Mutations in a nanobody modelled against an SRPBCC domain-containing protein

Target, an SRPBCC domain-containing protein from Bacteroidota: MKIPDKPVGLTKDAGWQFGLRKTVPYSLEAVWDFLFSAEGLKHWLGALEEELEIKKPFKTNEGVEGMIRLLTPYSHVRMSWKKNGWENISTVQVRVLNNGEKTTISFHHEKLLNEQQREEVQEYWNEKMTALETALAKTFEPK

Starting nanobody, numbered sequentially along the chain: EVQLVESGGGVVQPGGSLRLSCVASRIDISRSAMAWYRQTPGNQRDWLATITDTRLKFYADSVKGRFTVSRDNAKNTVYLQMNSLRPEDTALYYCRDTYYGYWGQGTLVTVSS

This is the structural model for those sequences.
């Protein structure tokens, strides 16, 4: 019995990868600005000791080290991402997409070393997306 | 009543500079992303720049390198420094509080020789 030649999410150039999308009922501008607000950052990126800047190394309270390599406003950000204890540096892309009057948030994690790292970030990003969705609702929806 | 009041507009020659201010009243902008837009007659408002509550800055390609957004939360004020102005920068300039969704009244910038 042969194993599939190429698992879903694995490419020669991207290595092991993981993607997660969620559509939320807020405008693209509101979602983008929230993602990079102090409140939003702590839910998906983590708490930072210093202000986040493009091409400036950062470290989160959870032990993630990274740097924003490219930021295209109201579209996407690409950053390096290395969890404490990892031997390799991975890449995270966060993208926002218009979906009518709603916005799709997309996390894509590339350059993962193996399936174990993919499973770790799958759990991680599912938790972060849930927290982010809750925080967006508290911020923008009246109760 | 909540107000955002822009000022600093005027007439300037190409290559010149202007500094716009946006003073907020009856809201605290310290938790808000603040943005600058401009509008020419018959067109939609174009986004120019945003500064987050963490002072991360975003710029439209048309103004990157020429415009700088900044904020002074103690004065409840956001600024737009505009350098190397061009005739196509002629527009009504608005600030916006993206958290609460308020708009200012606009300040006119005219760039002509």
């Amino acid at each position: 019995m042969k194993i599939p030649d190429k698992p879903v999410g694995l490419t020669k150039d991207a290595g092991w990868q993981f993607g997660l999308r969620k559509t939320v009922p807020y405008s693209l501008e509101a979602v983008w600005d929230f993602l990079f607000s102090a409140e939003g950052l702590k839910h998906w990126l983590g708490a930072l000791e210093e202000e986040l800047e493009i091409k400036k190394p950062f470290k989160t309270n959870e032990g993630v080290e990274g740097m924003i390599r490219l930021l295209t406003p109201y579209s996407h950000v690409r950053m390096s991402w290395k969890k404490n204890g990892w031997e390799n540096i991975s890449t995270v892309q966060v993208r926002v997409l218009n979906n009518g009057e709603k916005t799709t948030i997309s996390f894509h994690h590339e350059k993962l070393l193996n399936e174990q790292q993919r499973e770790e970030v799958q759990e991680y990003w599912n938790e972060k997306m849930t927290a982010l969705e809750t925080a967006l609702a508290k911020t923008f929806e009246p109760k | 009543e909540v107000q955002l009041v822009e000022s600093g507009g005027g007439v300037v020659q190409p290559g010149g500079s202007l500094r716009l201010s946006c003073v907020a009243s009856r809201i605290d902008i310290s938790r808000s992303a603040m943005a600058w837009y401009r509008q020419t007659p018959g067109n939609q408002r174009d986004w120019l720049a945003t500064i987050t509550d963490t002072r991360l800055k975003f710029y439209a390609d048309s103004v990157k390198g020429r415009f700088t957004v900044s904020r002074d939360n103690a004065k409840n004020t956001v600024y737009l420094q505009m350098n190397s102005l061009r005739p196509e920068d002629t527009a009504l300039y608005y600030c916006r509080d993206t958290y609460y969704g308020y708009w200012g009244q606009g300040t006119l910038v005219t760039v002509s020789s």

All structures and binding outcomes below are computed predictions, not measurements.

Design 1. Asp53→Phe + Tyr59→Met is predicted to impair binding severely. In the starting nanobody, Asp53 of CDR2 lies against target Ser37 and Ala38 and hydrogen-bonds to the Ala38 backbone, whereas Tyr59 only grazes target Pro73. The mutant has no reliable pose. Phenylalanine cannot make a side-chain hydrogen bond, which may contribute, but the mutations are not tested separately. The start remains the running best.

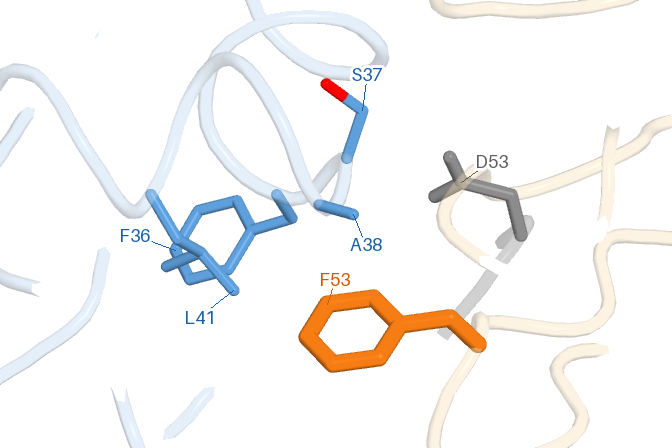
Asp53→Phe near target Phe36, Ser37 and Ala38, with the old side chain in gray, the new one in orange and target residues in blue. Throughout, dashed lines are the polar contacts of just the one model drawn; the text counts only contacts that most of the models share.

Design 2. Asp53→Tyr + Leu56→Phe is computed to be highly unfavorable. Leu56, also in CDR2, normally makes hydrophobic contact with target Phe36 and Leu52. Both mutations introduce aromatic rings that may not fit where smaller side chains sat, although the model finds no dependable placement in which to check this. Neither is kept.

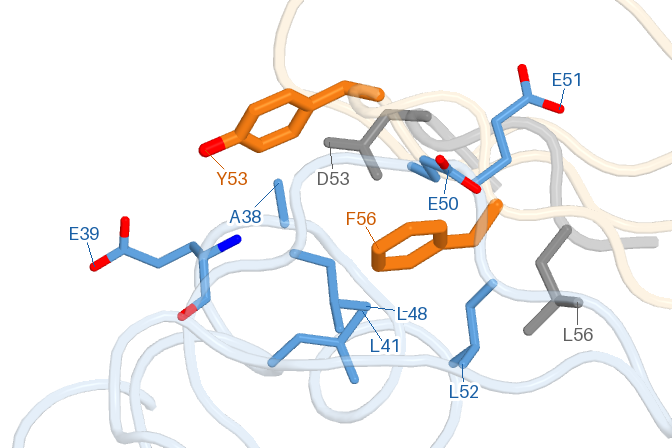
Asp53→Tyr and Leu56→Phe, with target residues including Ala38, Leu41, Glu51 and Leu52.

Design 3. Phe58→Tyr + Tyr99→Ser is expected to give a weaker binder, and the start is retained. Phe58 of CDR2 sits among target Trp32, Phe36, Leu71 and Pro73. Tyrosine there hydrogen-bonds to Trp32 and Asp33 and reaches Tyr74, but loses Phe36. In CDR3, Tyr99 rests on target Thr139, while serine merely brushes Phe140. Binder Thr54 also loses its hydrogen bond to the Phe36 backbone. The new interactions, including a salt bridge from binder Arg96 to target Glu29, apparently do not compensate.

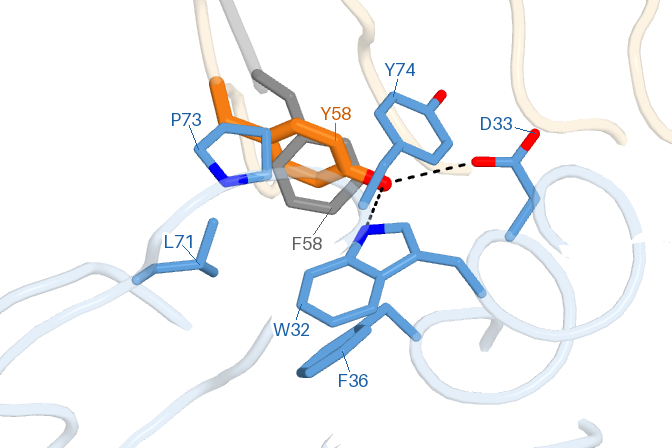
Phe58→Tyr among target Trp32, Asp33, Phe36, Leu71, Pro73 and Tyr74.

Design 4. With Ala33→Arg + Tyr99→Ile, the nanobody is far less likely to bind, by the model. Ala33 of CDR1 touches Asp33 on a target helix. Arginine would complement that charge, but may be too long for a space filled by a methyl group, and isoleucine removes the ring that meets target Thr139. No credible complex emerges, and the pair is discarded.

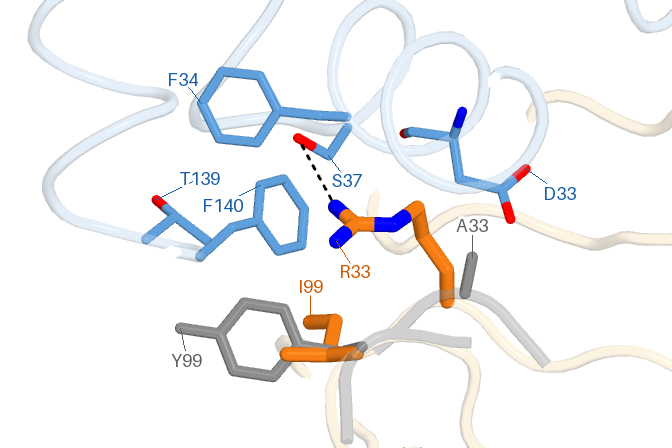
Ala33→Arg and Tyr99→Ile beside target Asp33, Phe34, Thr139 and Phe140.

Design 5. Phe58→Tyr + Tyr59→Arg is predicted to be deleterious and is not carried forward. Arg59, like the tyrosine it replaces, hardly reaches target Pro73. Tyr58 hydrogen-bonds to target Trp32 and again exchanges Phe36 for Tyr74. The Arg96 salt bridge returns, but binder Ala33 leaves target Asp33 and Thr54 loses its bond to the Phe36 backbone. The resemblance to design 3 suggests that the added hydroxyl shifts CDR2 relative to Phe36.

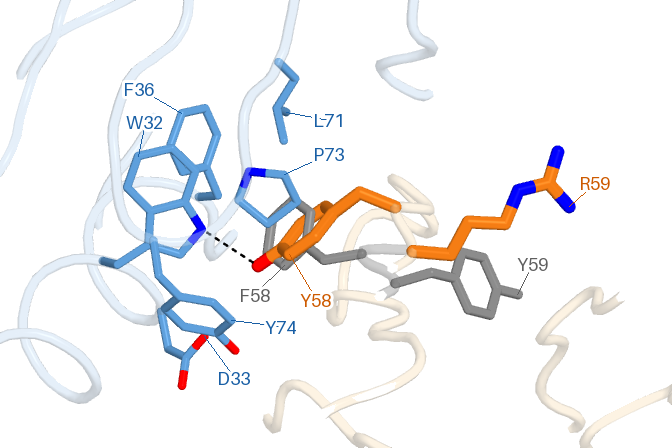
Phe58→Tyr and Tyr59→Arg, with target Trp32, Phe36, Pro73 and Tyr74.

Design 6. Leu56→Gln + Phe58→Tyr is expected to produce a much weaker binder. The nanobody adopts a different pose, in which Gln56 hydrogen-bonds to target Asn98 and Tyr58 lies against Glu29 and Tyr74. Both original residues touched target Phe36, so making them more polar together plausibly loosens the hold on that hydrophobic patch. The running best is unchanged.

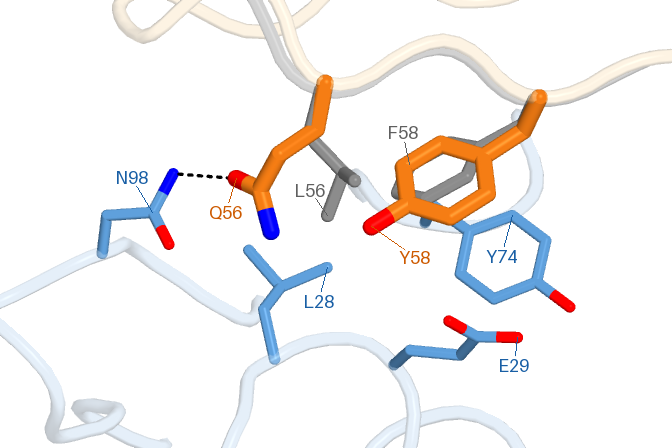
Leu56→Gln and Phe58→Tyr with target Glu29, Tyr74 and Asn98, the old binder laid onto the new pose.

Design 7. Thr52→Phe + Arg55→Lys, both in CDR2, is computed to be strongly unfavorable and is dropped. Phe52 keeps the threonine's contact with target Phe36 and adds Asp33. Lys55 forms a salt bridge with target Glu51, which arginine scarcely touched, and binder Thr54 gains Ser37. These apparent gains do not explain the result.

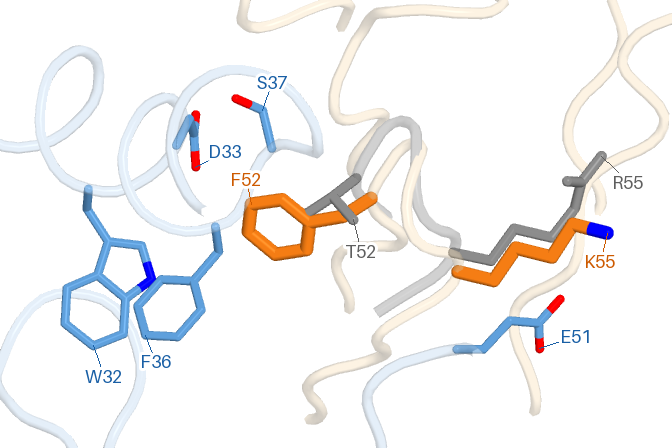
Thr52→Phe and Arg55→Lys near target Asp33, Phe36, Ser37 and Glu51.

Design 8. Leu56→Val + Phe58→Tyr is predicted to impair binding greatly, so the start stays in place. The model cannot position this nanobody with confidence. Valine is hydrophobic but shorter than leucine and may fall short of target Phe36 and Leu52, compounding the loss of Phe36 contact seen earlier with Tyr58.

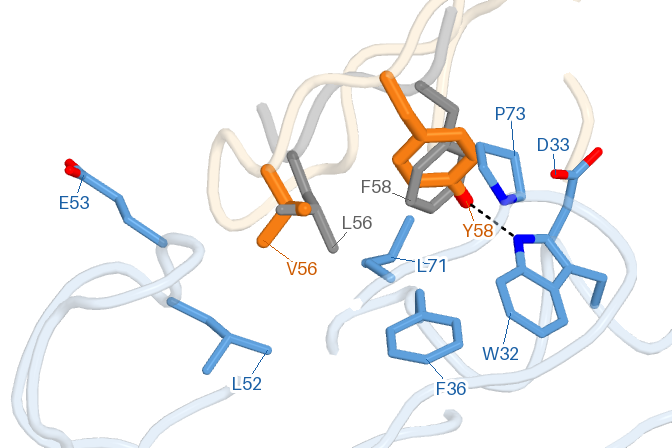
Leu56→Val and Phe58→Tyr, with target Trp32, Phe36, Leu52, Leu71 and Pro73.

Design 9. For Thr50→Ser + Asp53→Gly, the predicted effect is severely deleterious. Thr50 of CDR2 hydrogen-bonds to Tyr74 in a target loop. Serine retains a hydroxyl but is less constrained, while glycine removes the side chain beside target Ser37 and Ala38 and may loosen CDR2. No reliable pose remains, so bulk alone seems unlikely to explain the results at position 53. Both mutations are set aside.

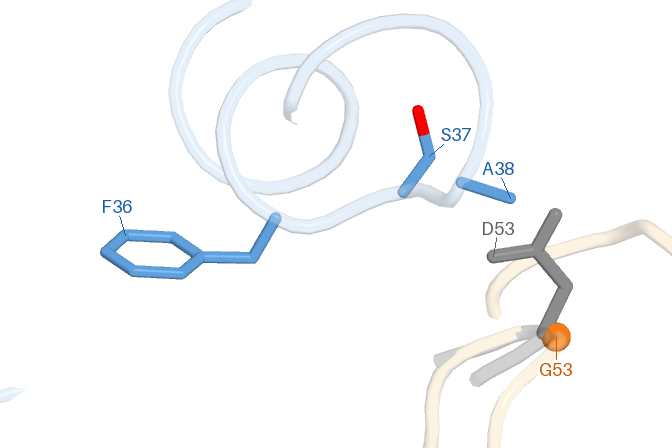
Asp53→Gly near target Phe36, Ser37 and Ala38, the variant laid onto the earlier design's pose.

Design 10. Ala33→Pro + Asp53→Thr leaves the nanobody much less likely to bind, by the model, and is not adopted. Proline restricts the backbone where the binder meets target Asp33. Threonine is polar but lacks the shape and charge of the aspartate beside target Ala38. Either could matter, and the complex is too uncertain to distinguish them.

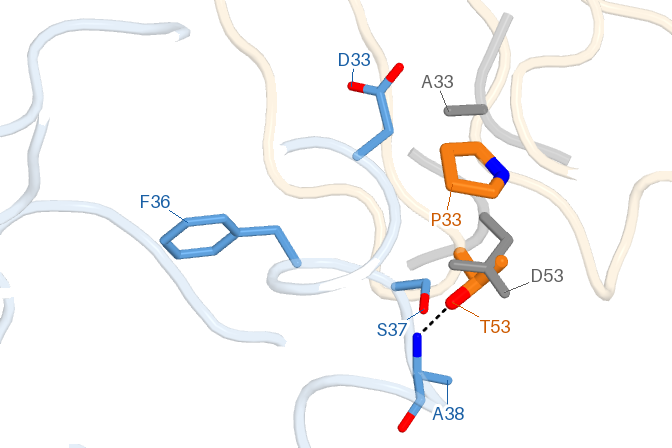
Ala33→Pro and Asp53→Thr beside target Asp33, Phe36, Ser37 and Ala38.

Design 11. Thr50→Ile + Arg55→His is computed to be very unfavorable. Isoleucine keeps the branched shape of threonine but lacks the hydroxyl that bonds to target Tyr74. Histidine is shorter than arginine and mostly uncharged, probably a poorer partner for nearby target Glu51. The model offers no convincing arrangement, and the start is still the running best.

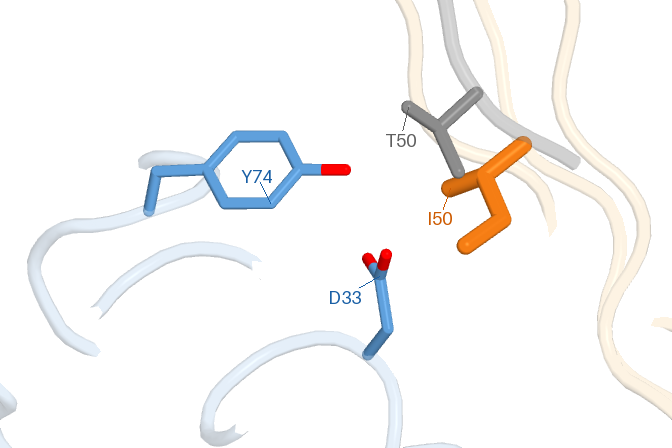
Thr50→Ile with target Asp33 and Tyr74.

Design 12. A far weaker binder is expected from Phe58→Leu + Tyr99→Trp. Leu58 still touches target Trp32, Leu71 and Pro73 but not Phe36, and binder Thr54 loses its hydrogen bond to the Phe36 backbone. Trp99 keeps target Thr139 and extends to Phe34 and Ser37. The larger ring might displace the neighboring loops, but its effect cannot be separated from that of Leu58. Neither is retained.

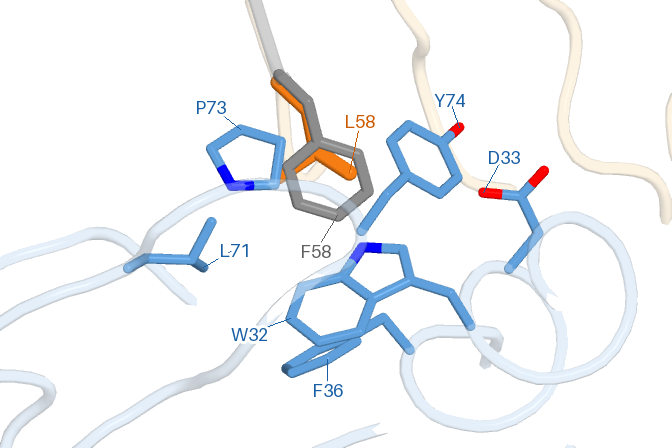
Phe58→Leu among target Trp32, Phe36, Leu71 and Pro73.

Design 13. Thr54→Ser + Tyr100→Arg is predicted to improve binding and becomes the running best. Ser54 preserves the hydrogen bond to the target Phe36 backbone and the contact with Ala38, and adds Ser37. Binder Thr52 now also bonds to that backbone, while Tyr99 moves from target Thr139 to Asp33 and Phe140. Losing a methyl group may let CDR2 settle closer. Position 100, in CDR3, makes no persistent contact before or after, but a contribution from arginine cannot be excluded.

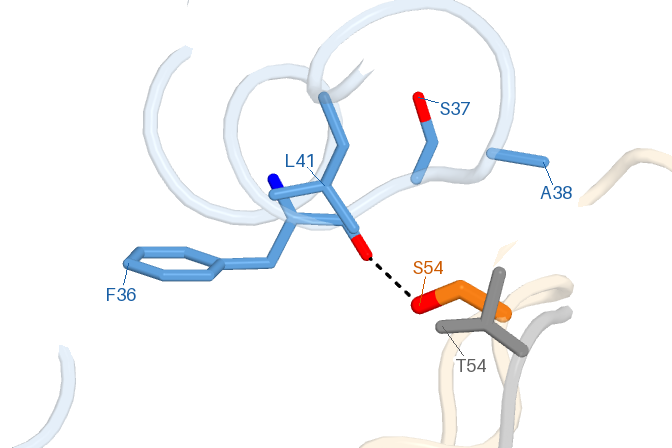
Thr54→Ser beside target Phe36, Ser37, Ala38 and Leu41.

Design 14. Thr52→Ile + Phe58→Leu, made on design 13, is predicted to be neutral and is not kept. Ile52 gives up the backbone hydrogen bond but lies across target Asp33, Phe36 and Ser37. Leu58 holds Leu71 and Pro73 while losing Trp32 and Phe36. Binder Ser54 loses its backbone bond, and both it and Asp53 leave target Ser37. Meanwhile, binder Arg55 bonds to the Glu49 backbone and Tyr99 regains Thr139. Gains and losses may cancel.

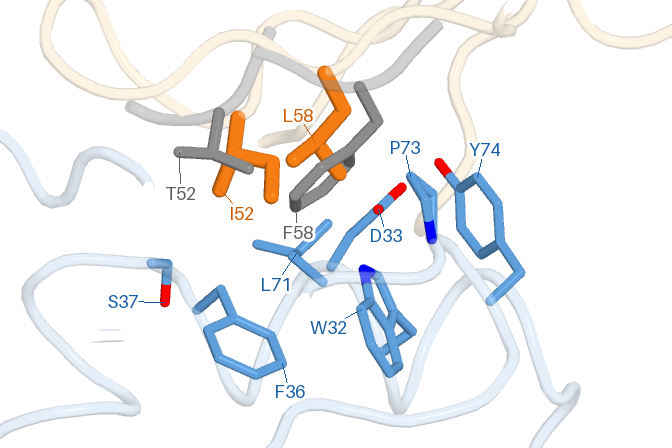
Thr52→Ile and Phe58→Leu, with target Trp32, Asp33, Phe36, Ser37, Leu71 and Pro73.

Design 15. Ala33→His + Thr52→Val is predicted to be highly deleterious, with no trustworthy pose, and design 13 stands. Valine removes the hydroxyl that bonds to the target Phe36 backbone, but so does isoleucine, which was tolerated in design 14. Suspicion therefore falls more on histidine, which may crowd target Asp33, though neither mutation is isolated.

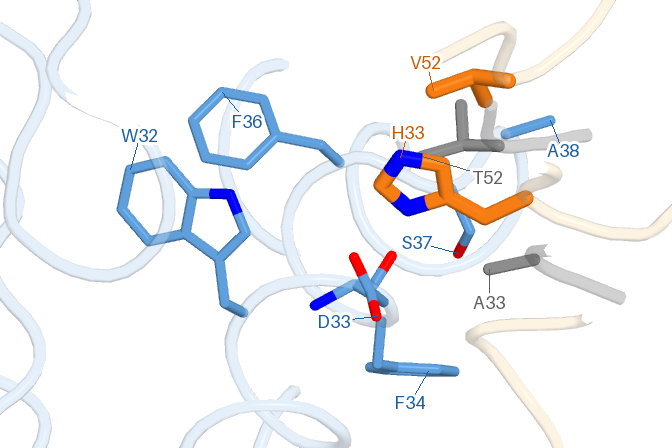
Ala33→His and Thr52→Val near target Trp32, Asp33, Phe36 and Ser37.

Design 16. Ser32→Thr + Thr52→Ile is computed to be favorable relative to design 13 and replaces it as the running best. Ile52 again trades a hydrogen bond for broader contact with target Asp33, Phe36 and Ser37, this time with binder Phe58 intact, and Tyr99 recovers target Thr139. Isoleucine plausibly fits this surface well. Binder position 32, in CDR1, has no lasting target contact as either residue, yet threonine could act indirectly on the loop.

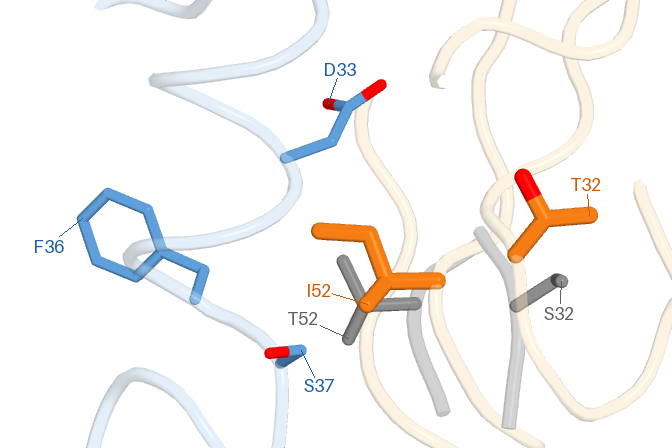
Ser32→Thr and Thr52→Ile, with target Asp33, Phe36 and Ser37.

Design 17. Ile29→Val + Leu56→Met leaves predicted binding essentially unchanged from design 16 and is not taken up. Binder position 29, in CDR1, makes no steady contact in either form. Met56 keeps target Phe36 and reaches Leu52, which Leu56 no longer touches in the running best. A flexible hydrophobic chain thus appears acceptable here, without evident benefit.

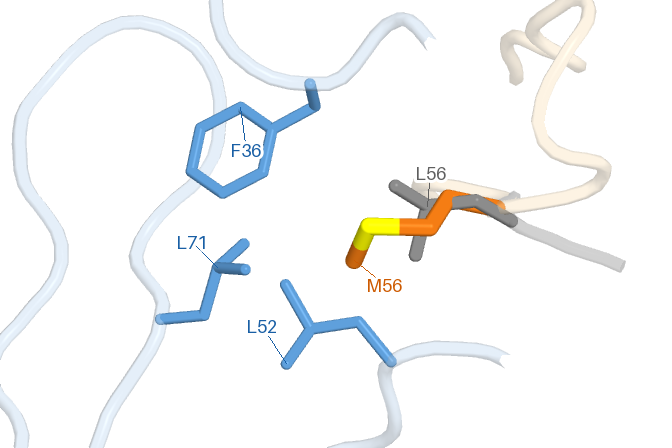
Leu56→Met near target Phe36, Leu52 and Leu71.

The best design overall is design 16, carrying Ser32→Thr + Thr52→Ile + Thr54→Ser + Tyr100→Arg. It has a confidently modelled interface and is expected to be a much stronger binder than the start.

Final sequence: EVQLVESGGGVVQPGGSLRLSCVASRIDISRTAMAWYRQTPGNQRDWLATIIDSRLKFYADSVKGRFTVSRDNAKNTVYLQMNSLRPEDTALYYCRDTYRGYWGQGTLVTVSS

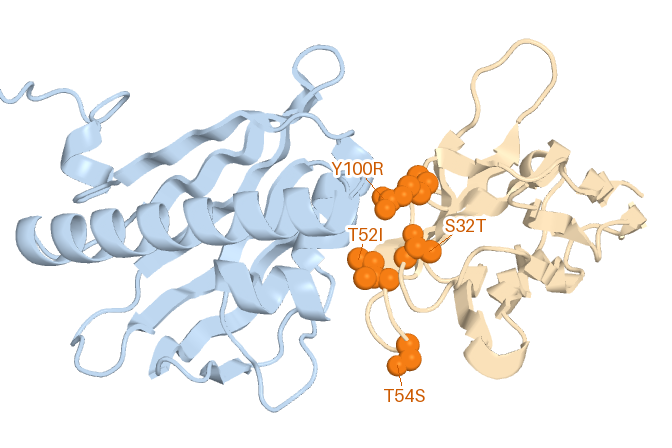
The final complex, with the target in pale blue, the binder in pale orange and side chains that differ from the start as orange spheres.

The predictions favor a hydrophobic CDR2 surface around target Phe36, formed by binder Ile52, Leu56 and Phe58. Phe58 also meets target Trp32, Leu71 and Pro73, while framework Trp47 covers Pro73 and Tyr74. Small residues suit the adjoining sites: binder Ala33 against target Asp33, with Thr98 and Thr50 hydrogen-bonding to Asp33 and Tyr74, respectively. At the edges, binder Arg55 forms a salt bridge with target Glu51, and Tyr99 spans Asp33, Phe34, Thr139 and Phe140. In the final model, Arg100 also bonds to the Thr139 backbone and rests against Phe140. Asp53 and Ser54 are worth keeping, although neither is among the final model's main contacts.

The predictions disfavor designs that replace binder Ala33, Thr50, Asp53 or Tyr99, or that place tyrosine at 58, phenylalanine at 52, or phenylalanine, glutamine or valine at 56. Because every mutation came paired with another, these preferences remain inferences. Added hydrogen bonds or salt bridges do not by themselves bring better predicted binding, and the gains here come from designs with modest side-chain changes around Phe36.